The target was the NIF system FeS cluster assembly NifU N-terminal domain-containing protein from Chloroflexota.

Target sequence: MDRQTRIDFILDHYENPRHYGALPDATVTQQGVNPGCGDRVTIYLRVDGDERITAITFEGEGCTISQAGASIVAEMFTGKTLADVEGASAEFILEMFGREIAATRLKCATLGLNATKEAVSRLRITDC

Starting nanobody, numbered sequentially: EVQLVESGGGVVQPGGSLRLSCAASGFTFSYYAMYWYRQAAGIERELIASINFFGFTSYVKSVKGRFTISRDNSENTMYLQMNSLRAEDTGLYYCATVTSGTRFEPAKYHWGQGTLVTVSS

The predicted pose of the binder on its target:
């Protein structure tokens, strides 16, 4: 993928986010924030009895990279299992943004992924 | 305006194969994930397969290993190759994508009309 196509793809995710909006029947809701810069993402998951993510949406505000990253995560994990989220690395984020951009903006680029992983962690924890 | 048109449904015996197609227009197809859903009688639509911009796929457990989703970005078309079909695969198959109109508007599912697959002996 050439550099201009990658930039256009990132901008499209920012301007036309996939799965934007609250999910009224979410099984879990999790906010992620980057301290000091105002980036925030709220991840909404609906999970079925087979531990499959039947819907994932997000809301948020922040830099292009953080919001595009959340849009990519929502698209990537639709239909995946909780185990798939737990085992995912940031590698697909690095590939989509390009290693140069992602390496310098890693906290922004991974904000949505990390919030999603935290949401899954909360689902795994049973109250005592 | 987003338009999705499914084709390729029909009647097939158990163990048979079908290939569904979804022709897409009204958006930059190559930038969007595409999804196959199915709806059996009396049941809500269920997501069965997805494919994203990078070609990464996912499948529900009941079809994994039997169904293969693919896309041809030059033809703005997504496919579902269905092998080893079973009676429980009978249903209406929809292609879908999800877009928002602007950054702050809620995302909206866009659906095709569906194509019927009937698996019967």
């Amino acid at each position: 993928m050439d550099r201009q196509t990658r930039i256009d793809f990132i901008l499209d995710h920012y301007e036309n986010p996939r799965h934007y909006g609250a999910l009224p029947d979410a099984t879990v809701t999790q906010q992620g924030v980057n301290p000091g810069c105002g980036d925030r993402v709220t991840i909404y998951l609906r999970v079925d009895g087979d531990e499959r993510i039947t819907a994932i949406t997000f809301e948020g505000e922040g830099c292009t990279i953080s919001q595009a990253g959340a849009s990519i995560v929502a698209e990537m994990f639709t239909g995946k299992t909780l185990a798939d989220v737990e085992g995912a690395s940031a590698e697909f984020i690095l590939e989509m943004f390009g290693r140069e951009i992602a390496a310098t903006r890693l906290k922004c680029a991974t904000l949505g992924l990390n919030a999603t992983k935290e949401a899954v962690s909360r689902l795994r924890i049973t109250d005592c | 305006e987003v338009q999705l048109v499914e084709s390729g449904g029909g009647v097939v015996q158990p163990g048979g194969s079908l290939r569904l197609s979804c022709a897409a227009s009204g958006f930059t197809f190559s930038y969007y994930a595409m999804y196959w859903y199915r709806q059996a009688a009396g049941i809500e639509r269920e997501l069965i397969a997805s494919i994203n911009f990078f070609g990464f796929t996912s499948y529900v457990k009941s079809v994994k290993g039997r169904f293969t989703i693919s896309r041809d970005n030059s033809e703005n078309t997504m496919y579902l190759q269905m092998n080893s079909l079973r009676a429980e695969d009978t249903g209406l198959y929809y292609c879908a994508t999800v877009t928002s109109g602007t950054r702050f508007e809620p995302a909206k599912y866009h659906w095709g009309q569906g194509t019927l697959v009937t698996v019967s002996s």

All structures and effects on binding described here were computed predictions rather than measurements.

## Variant 1: A33->S

In the binder's CDR1, A33 lay against target E75 and hydrogen-bonded to it through the backbone. Serine was computed to be strongly unfavorable. No reliable pose emerged, though the result suggested little tolerance for an added hydroxyl.

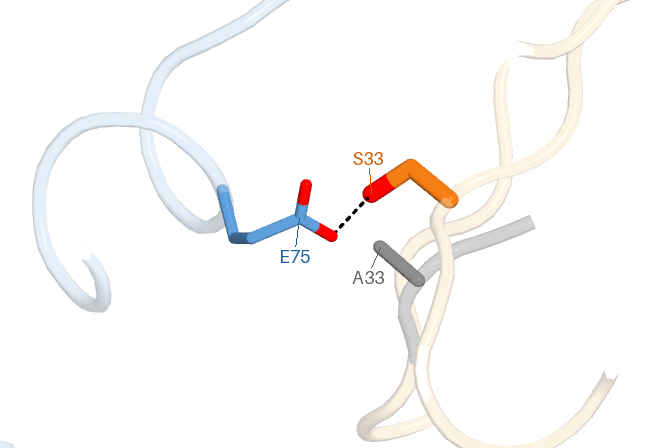
A33->S beside target E75, with the old side chain gray, the new one orange and target residues blue. Here and below, any dashes link polar atoms that lie close in one sampled model; the text goes by what most predictions agree on, which may be fewer bonds.

## Variant 2: F54->L + F104->H

F54 in CDR2 rested on target E95 and M96, while F104 in CDR3 had no consistent partner. The pair was computed to be unfavorable, and its placement was uncertain. Leucine may have covered the methionine less well, but either replacement could have been responsible.

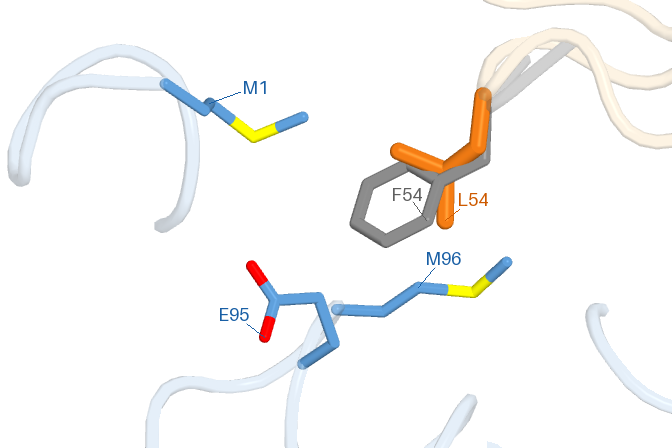
F54->L with target M1, E95 and M96.

## Variant 3: S100->G

S100 in CDR3 grazed target E15, N16 and P17. Removing its side chain was computed to be highly unfavorable and left no dependable model of the complex. Glycine's flexibility may have loosened the loop.

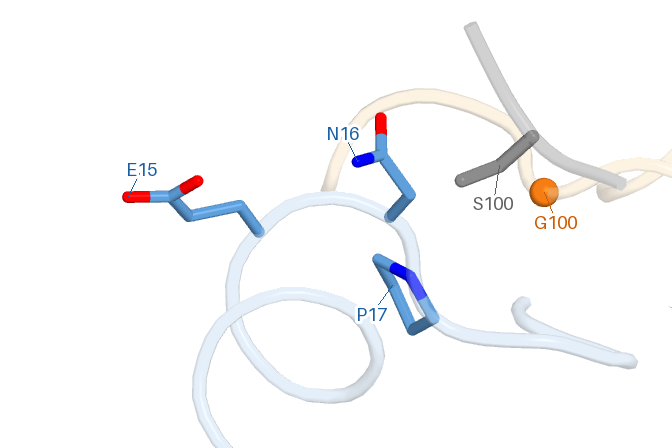
S100->G near target E15, N16 and P17.

## Variant 4: T102->N

T102, also in CDR3, brushed target E15 and P17. Asparagine was computed to be strongly favorable, and this variant became the parent. N102 added only a light touch on target N16, while binder F53 gained contact with target M96, and binder S58 with target G79. The local contacts hardly explained so large a gain; perhaps asparagine suited the loop's turn better than a beta-branched residue.

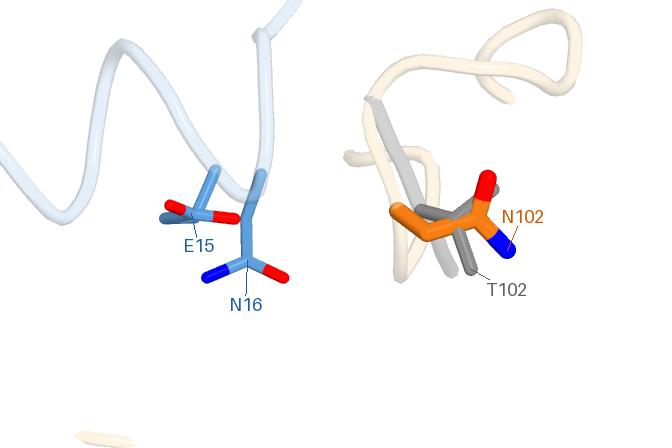
T102->N near target E15 and N16.

## Variant 5: Y32->Q + A107->N

Y32 in CDR1 lay against target D12 and R18, hydrogen-bonding to the aspartate. A107 in CDR3 nestled against target H19 and Y20 and paired with the latter's backbone. Together the replacements were computed to be markedly unfavorable. The binder could not be placed reliably, so loss of the ring and crowding at the backbone pairing both remained plausible causes.

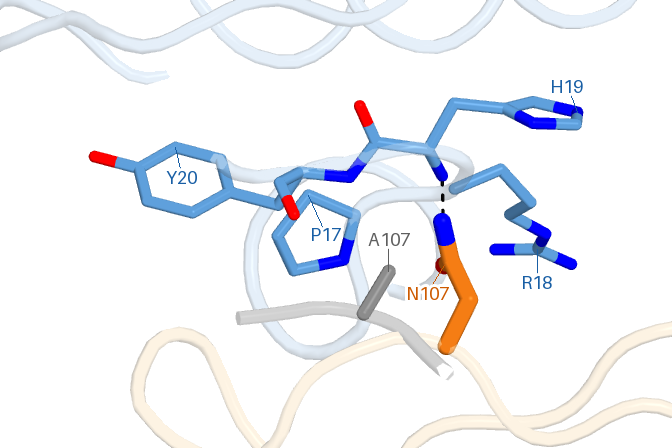
A107->N with target P17, R18, H19 and Y20.

## Variant 6: G101->A + R103->S

Within CDR3, G101 skimmed target E15 and N16. R103 stretched over target Y14, E15 and P17, hydrogen-bonding to the backbones of the first two. The combination was computed to be very unfavorable, with no trustworthy pose. Serine probably could not span the surface that arginine had covered, although the alanine may also have contributed.

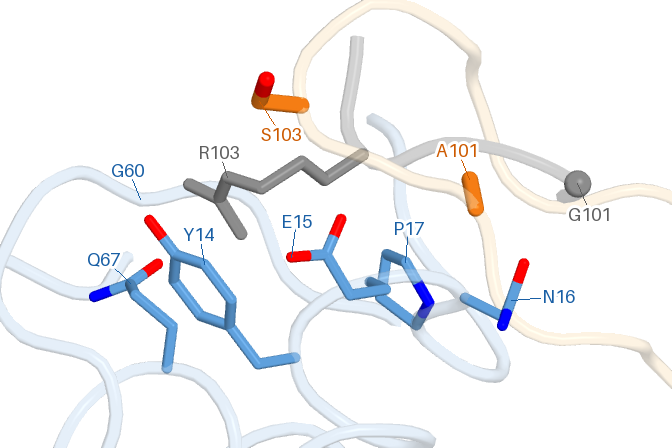
G101->A + R103->S laid onto the parent's pose, near target Y14, E15, N16 and P17.

## Variant 7: G101->P

Here G101, at the fringe of target E15 and N16, was replaced alone. Proline was computed to be strongly unfavorable. It kept only a glancing contact with N16; binder Y32 lost its packing against target D12, and binder T99 its hydrogen bond to the target N16 backbone. The rigid ring may have shifted how CDR3 sat in this parent.

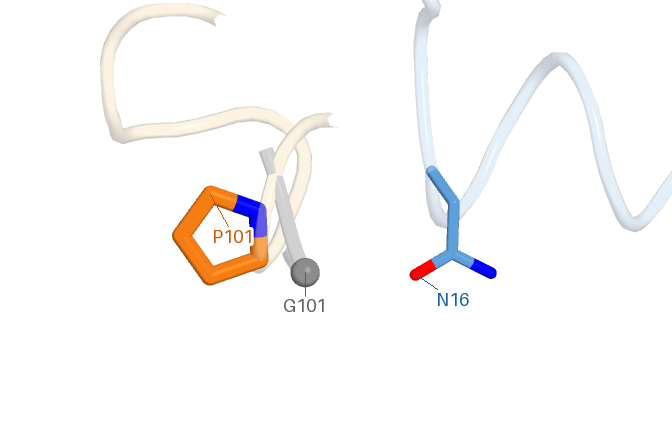
G101->P beside target N16.

## Variant 8: F56->S + G101->P

The same proline, replacing the glycine near target E15 and N16, came with a replacement of CDR2 F56, which had leaned on target M76. This pair was computed to be favorable, and both were carried forward.

S56 hydrogen-bonded to target K80, while binder T57 lost its backbone bond to that lysine. P101 again only grazed target N16, and the losses at binder Y32 and T99 recurred. Comparison with variant 7 pointed to the serine as the source of the gain, at least alongside proline, perhaps because a small polar group suited the lysine's surroundings.

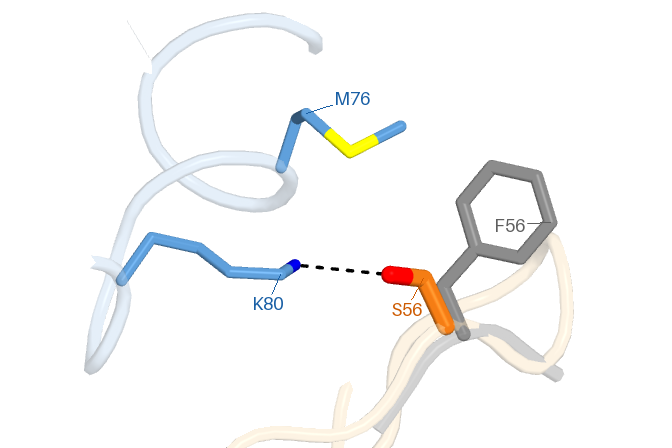
F56->S with target M76 and K80.

## Variant 9: F53->Y

F53 in CDR2 sat in a hydrophobic patch formed by target M1, F9 and M96. Tyrosine was computed to be about neutral, so the parent kept phenylalanine. The new ring met the same residues, suggesting that the hydroxyl was tolerated but added little.

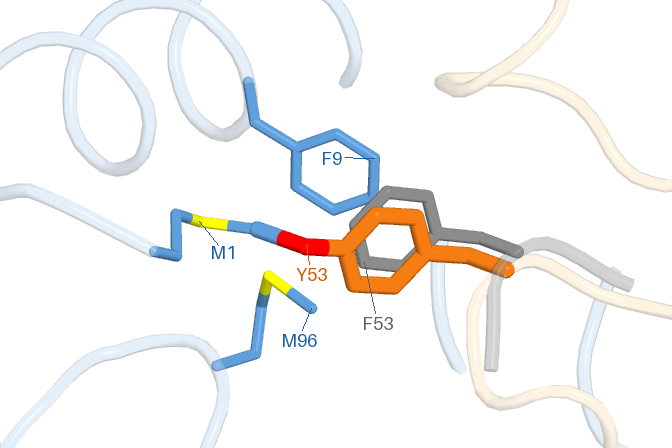
F53->Y among target M1, F9 and M96.

## Variant 10: A33->S

In the current parent, A33 still touched target E75 and bonded to it through the backbone. Once more, serine was computed to be highly unfavorable, even though it kept that bond and added a side-chain one to E75. Binder Y32 lost a hydrogen bond to target R18, binder F53 traded target M1 for I72, and binder T57 regained its bond to target K80. Accommodating the hydroxyl apparently nudged the binder into a poorer fit.

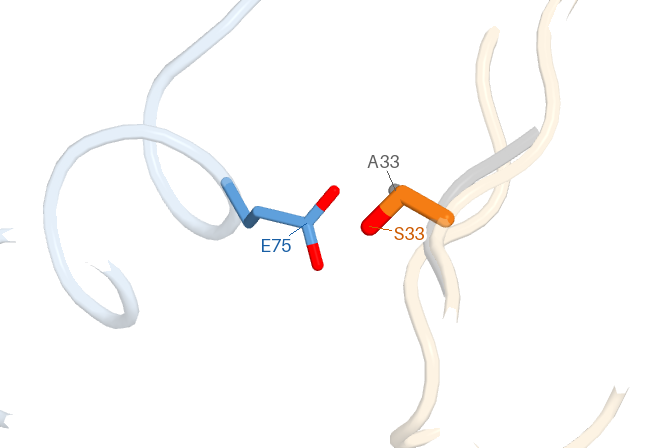
A33->S beside target E75.

## Variant 11: Y31->R + E105->Q

Y31 in CDR1 covered F9 and D12 on a target helix, with a backbone bond to target R18; E105 in CDR3 only just reached target Y20. The effect was computed to be sharply unfavorable. R31 kept the backbone bond but lost the helix packing, whereas Q105 touched Y20 as before. Binder Y32 also lost its bond to target R18, and binder F53 its contact with target M1. The missing aromatic ring was the likelier cause, though it was not tested alone.

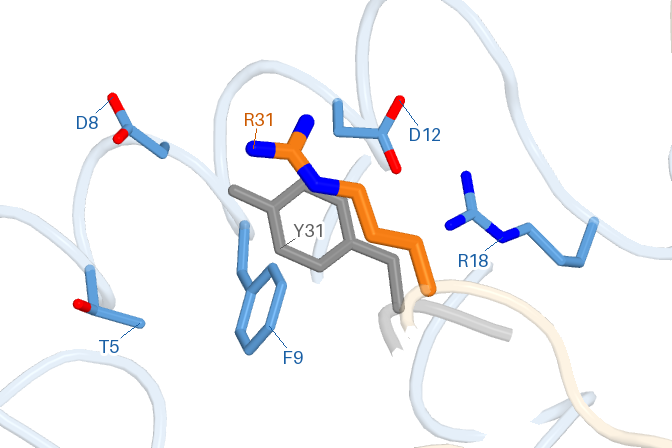
Y31->R with target T5, D8, F9, D12 and R18.

## Variant 12: Y31->Q + S50->R

Y31, with its contacts to target F9, D12 and R18, was replaced together with CDR2 S50, which hydrogen-bonded to the backbone of target T78. These changes were computed to be very unfavorable and gave no convincing pose. Glutamine lacks tyrosine's broad face, and arginine may have been too long for the serine's site, but the effects could not be separated.

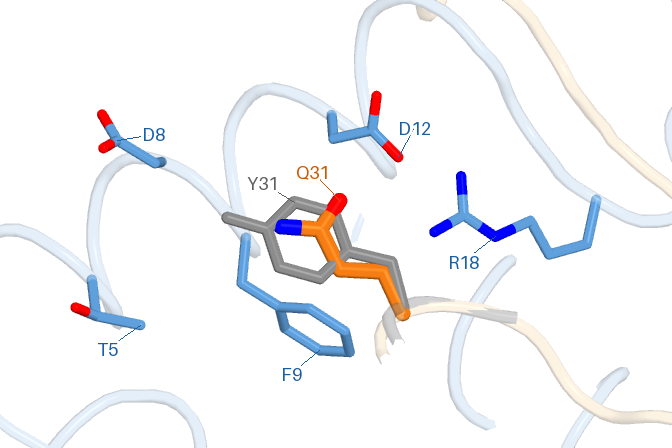
Y31->Q laid onto the parent's pose, with target T5, D8, F9, D12 and R18.

## Variant 13: S100->F

By now binder S100 sat against target P17, bonding to its backbone through both main chain and hydroxyl. Phenylalanine was computed to be strongly unfavorable. The pose was uncertain, but the ring could not supply the hydroxyl's bond and probably lacked room.

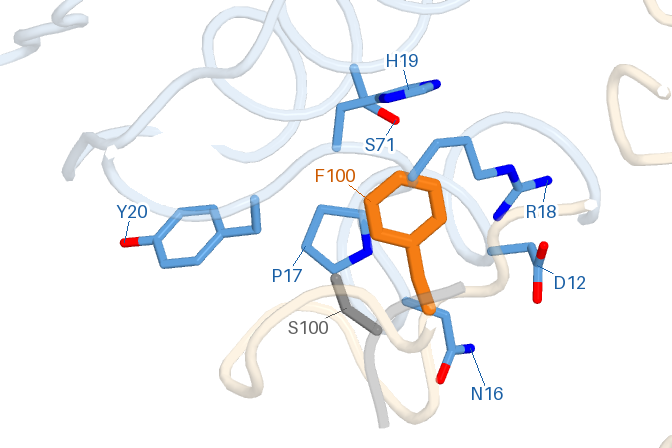
S100->F laid onto the parent's pose, with target residues including N16, P17 and R18.

## Variant 14: T99->R

T99 in CDR3 made only light contact with target P17 and R18. Arginine was computed to be favorable and passed into the parent. R99 itself merely brushed target N16, P17 and R18. However, binder Y32 regained its packing against target D12, binder Y35 settled against target H19, and the binder S100 backbone bonded to target N16. The benefit therefore seemed indirect, arising from closer seating of the surrounding residues.

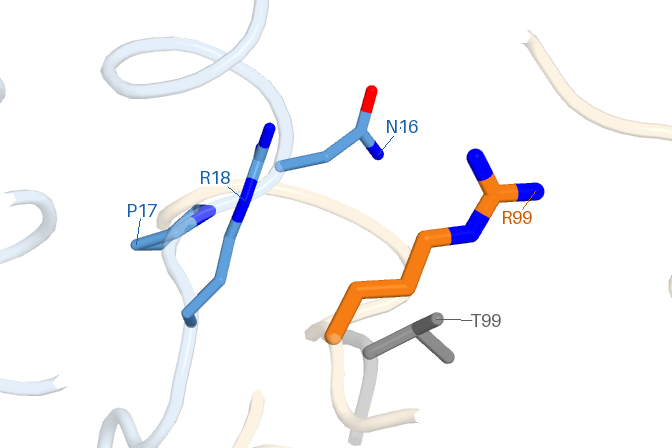
T99->R near target N16, P17 and R18.

## Variant 15: S100->K

Binder S100 now engaged both N16 and P17 of the target. A lysine there was computed to be highly unfavorable, and the complex was poorly defined. Taken with glycine and phenylalanine, this suggested a need for a small side chain able to hydrogen-bond.

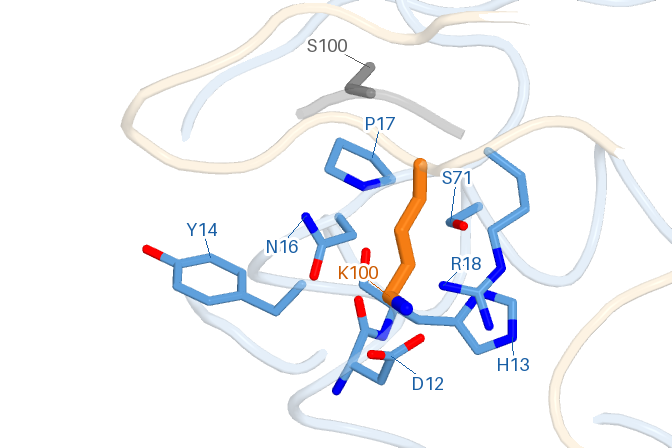
S100->K laid onto the parent's pose, with target residues including D12, N16, P17 and R18.

## Variant 16: A33->S + A107->G

Binder A33 rested on target E75 and binder A107 on target H19 and Y20, each also making a backbone hydrogen bond. Replacing both was computed to be markedly unfavorable. The backbone bonds survived and S33 still touched E75, but G107 lost the packing its methyl group had provided.

As in variant 10, binder F53 moved from target M1 to I72, now also meeting E75, and binder T57 bonded to target K80. Binder Y35 lost its packing against target H19, and binder L47 its backbone bond to target R52. Since serine alone had been costly, glycine's share remained unclear.

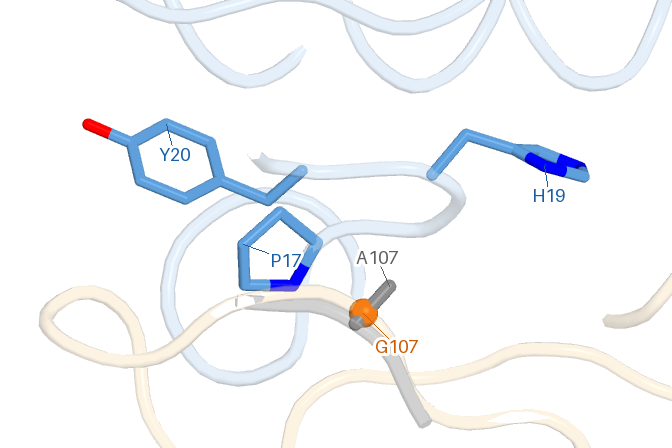
A107->G with target P17, H19 and Y20.

## What the predictions favored

The best design overall was variant 14, carrying F56->S + T99->R + G101->P + T102->N. It was computed to be far more favorable than the start, with a confidently predicted interface.

Final sequence: EVQLVESGGGVVQPGGSLRLSCAASGFTFSYYAMYWYRQAAGIERELIASINFFGSTSYVKSVKGRFTISRDNSENTMYLQMNSLRAEDTGLYYCATVRSPNRFEPAKYHWGQGTLVTVSS

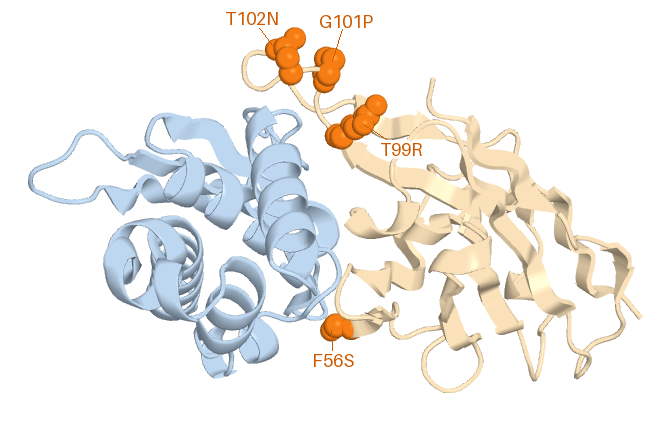
The final complex, with the target pale blue, the binder pale orange and side chains that differ from the start as orange spheres.

Against the target's helices, the predictions favored aromatic binder residues: Y31 over target F9 and D12, Y32 at D12 and R18, phenylalanine or tyrosine at 53 against F9 and M96, and F54 against M76, F92 and M96. Along target Y14 to Y20, they favored backbone pairing by a small hydroxyl-bearing S100, a long R103 and a compact A107. The evidence for binder positions 31, 32, 54, 103 and 107 came only from paired replacements.

The predicted gains came from asparagine at binder position 102, arginine at 99, and serine at 56 facing target K80. Proline at 101 was carried along with that serine but was unfavorable alone. The clearest things to avoid in the binder were serine in place of A33, even when it added a hydrogen bond, and either removing or enlarging the side chain of S100.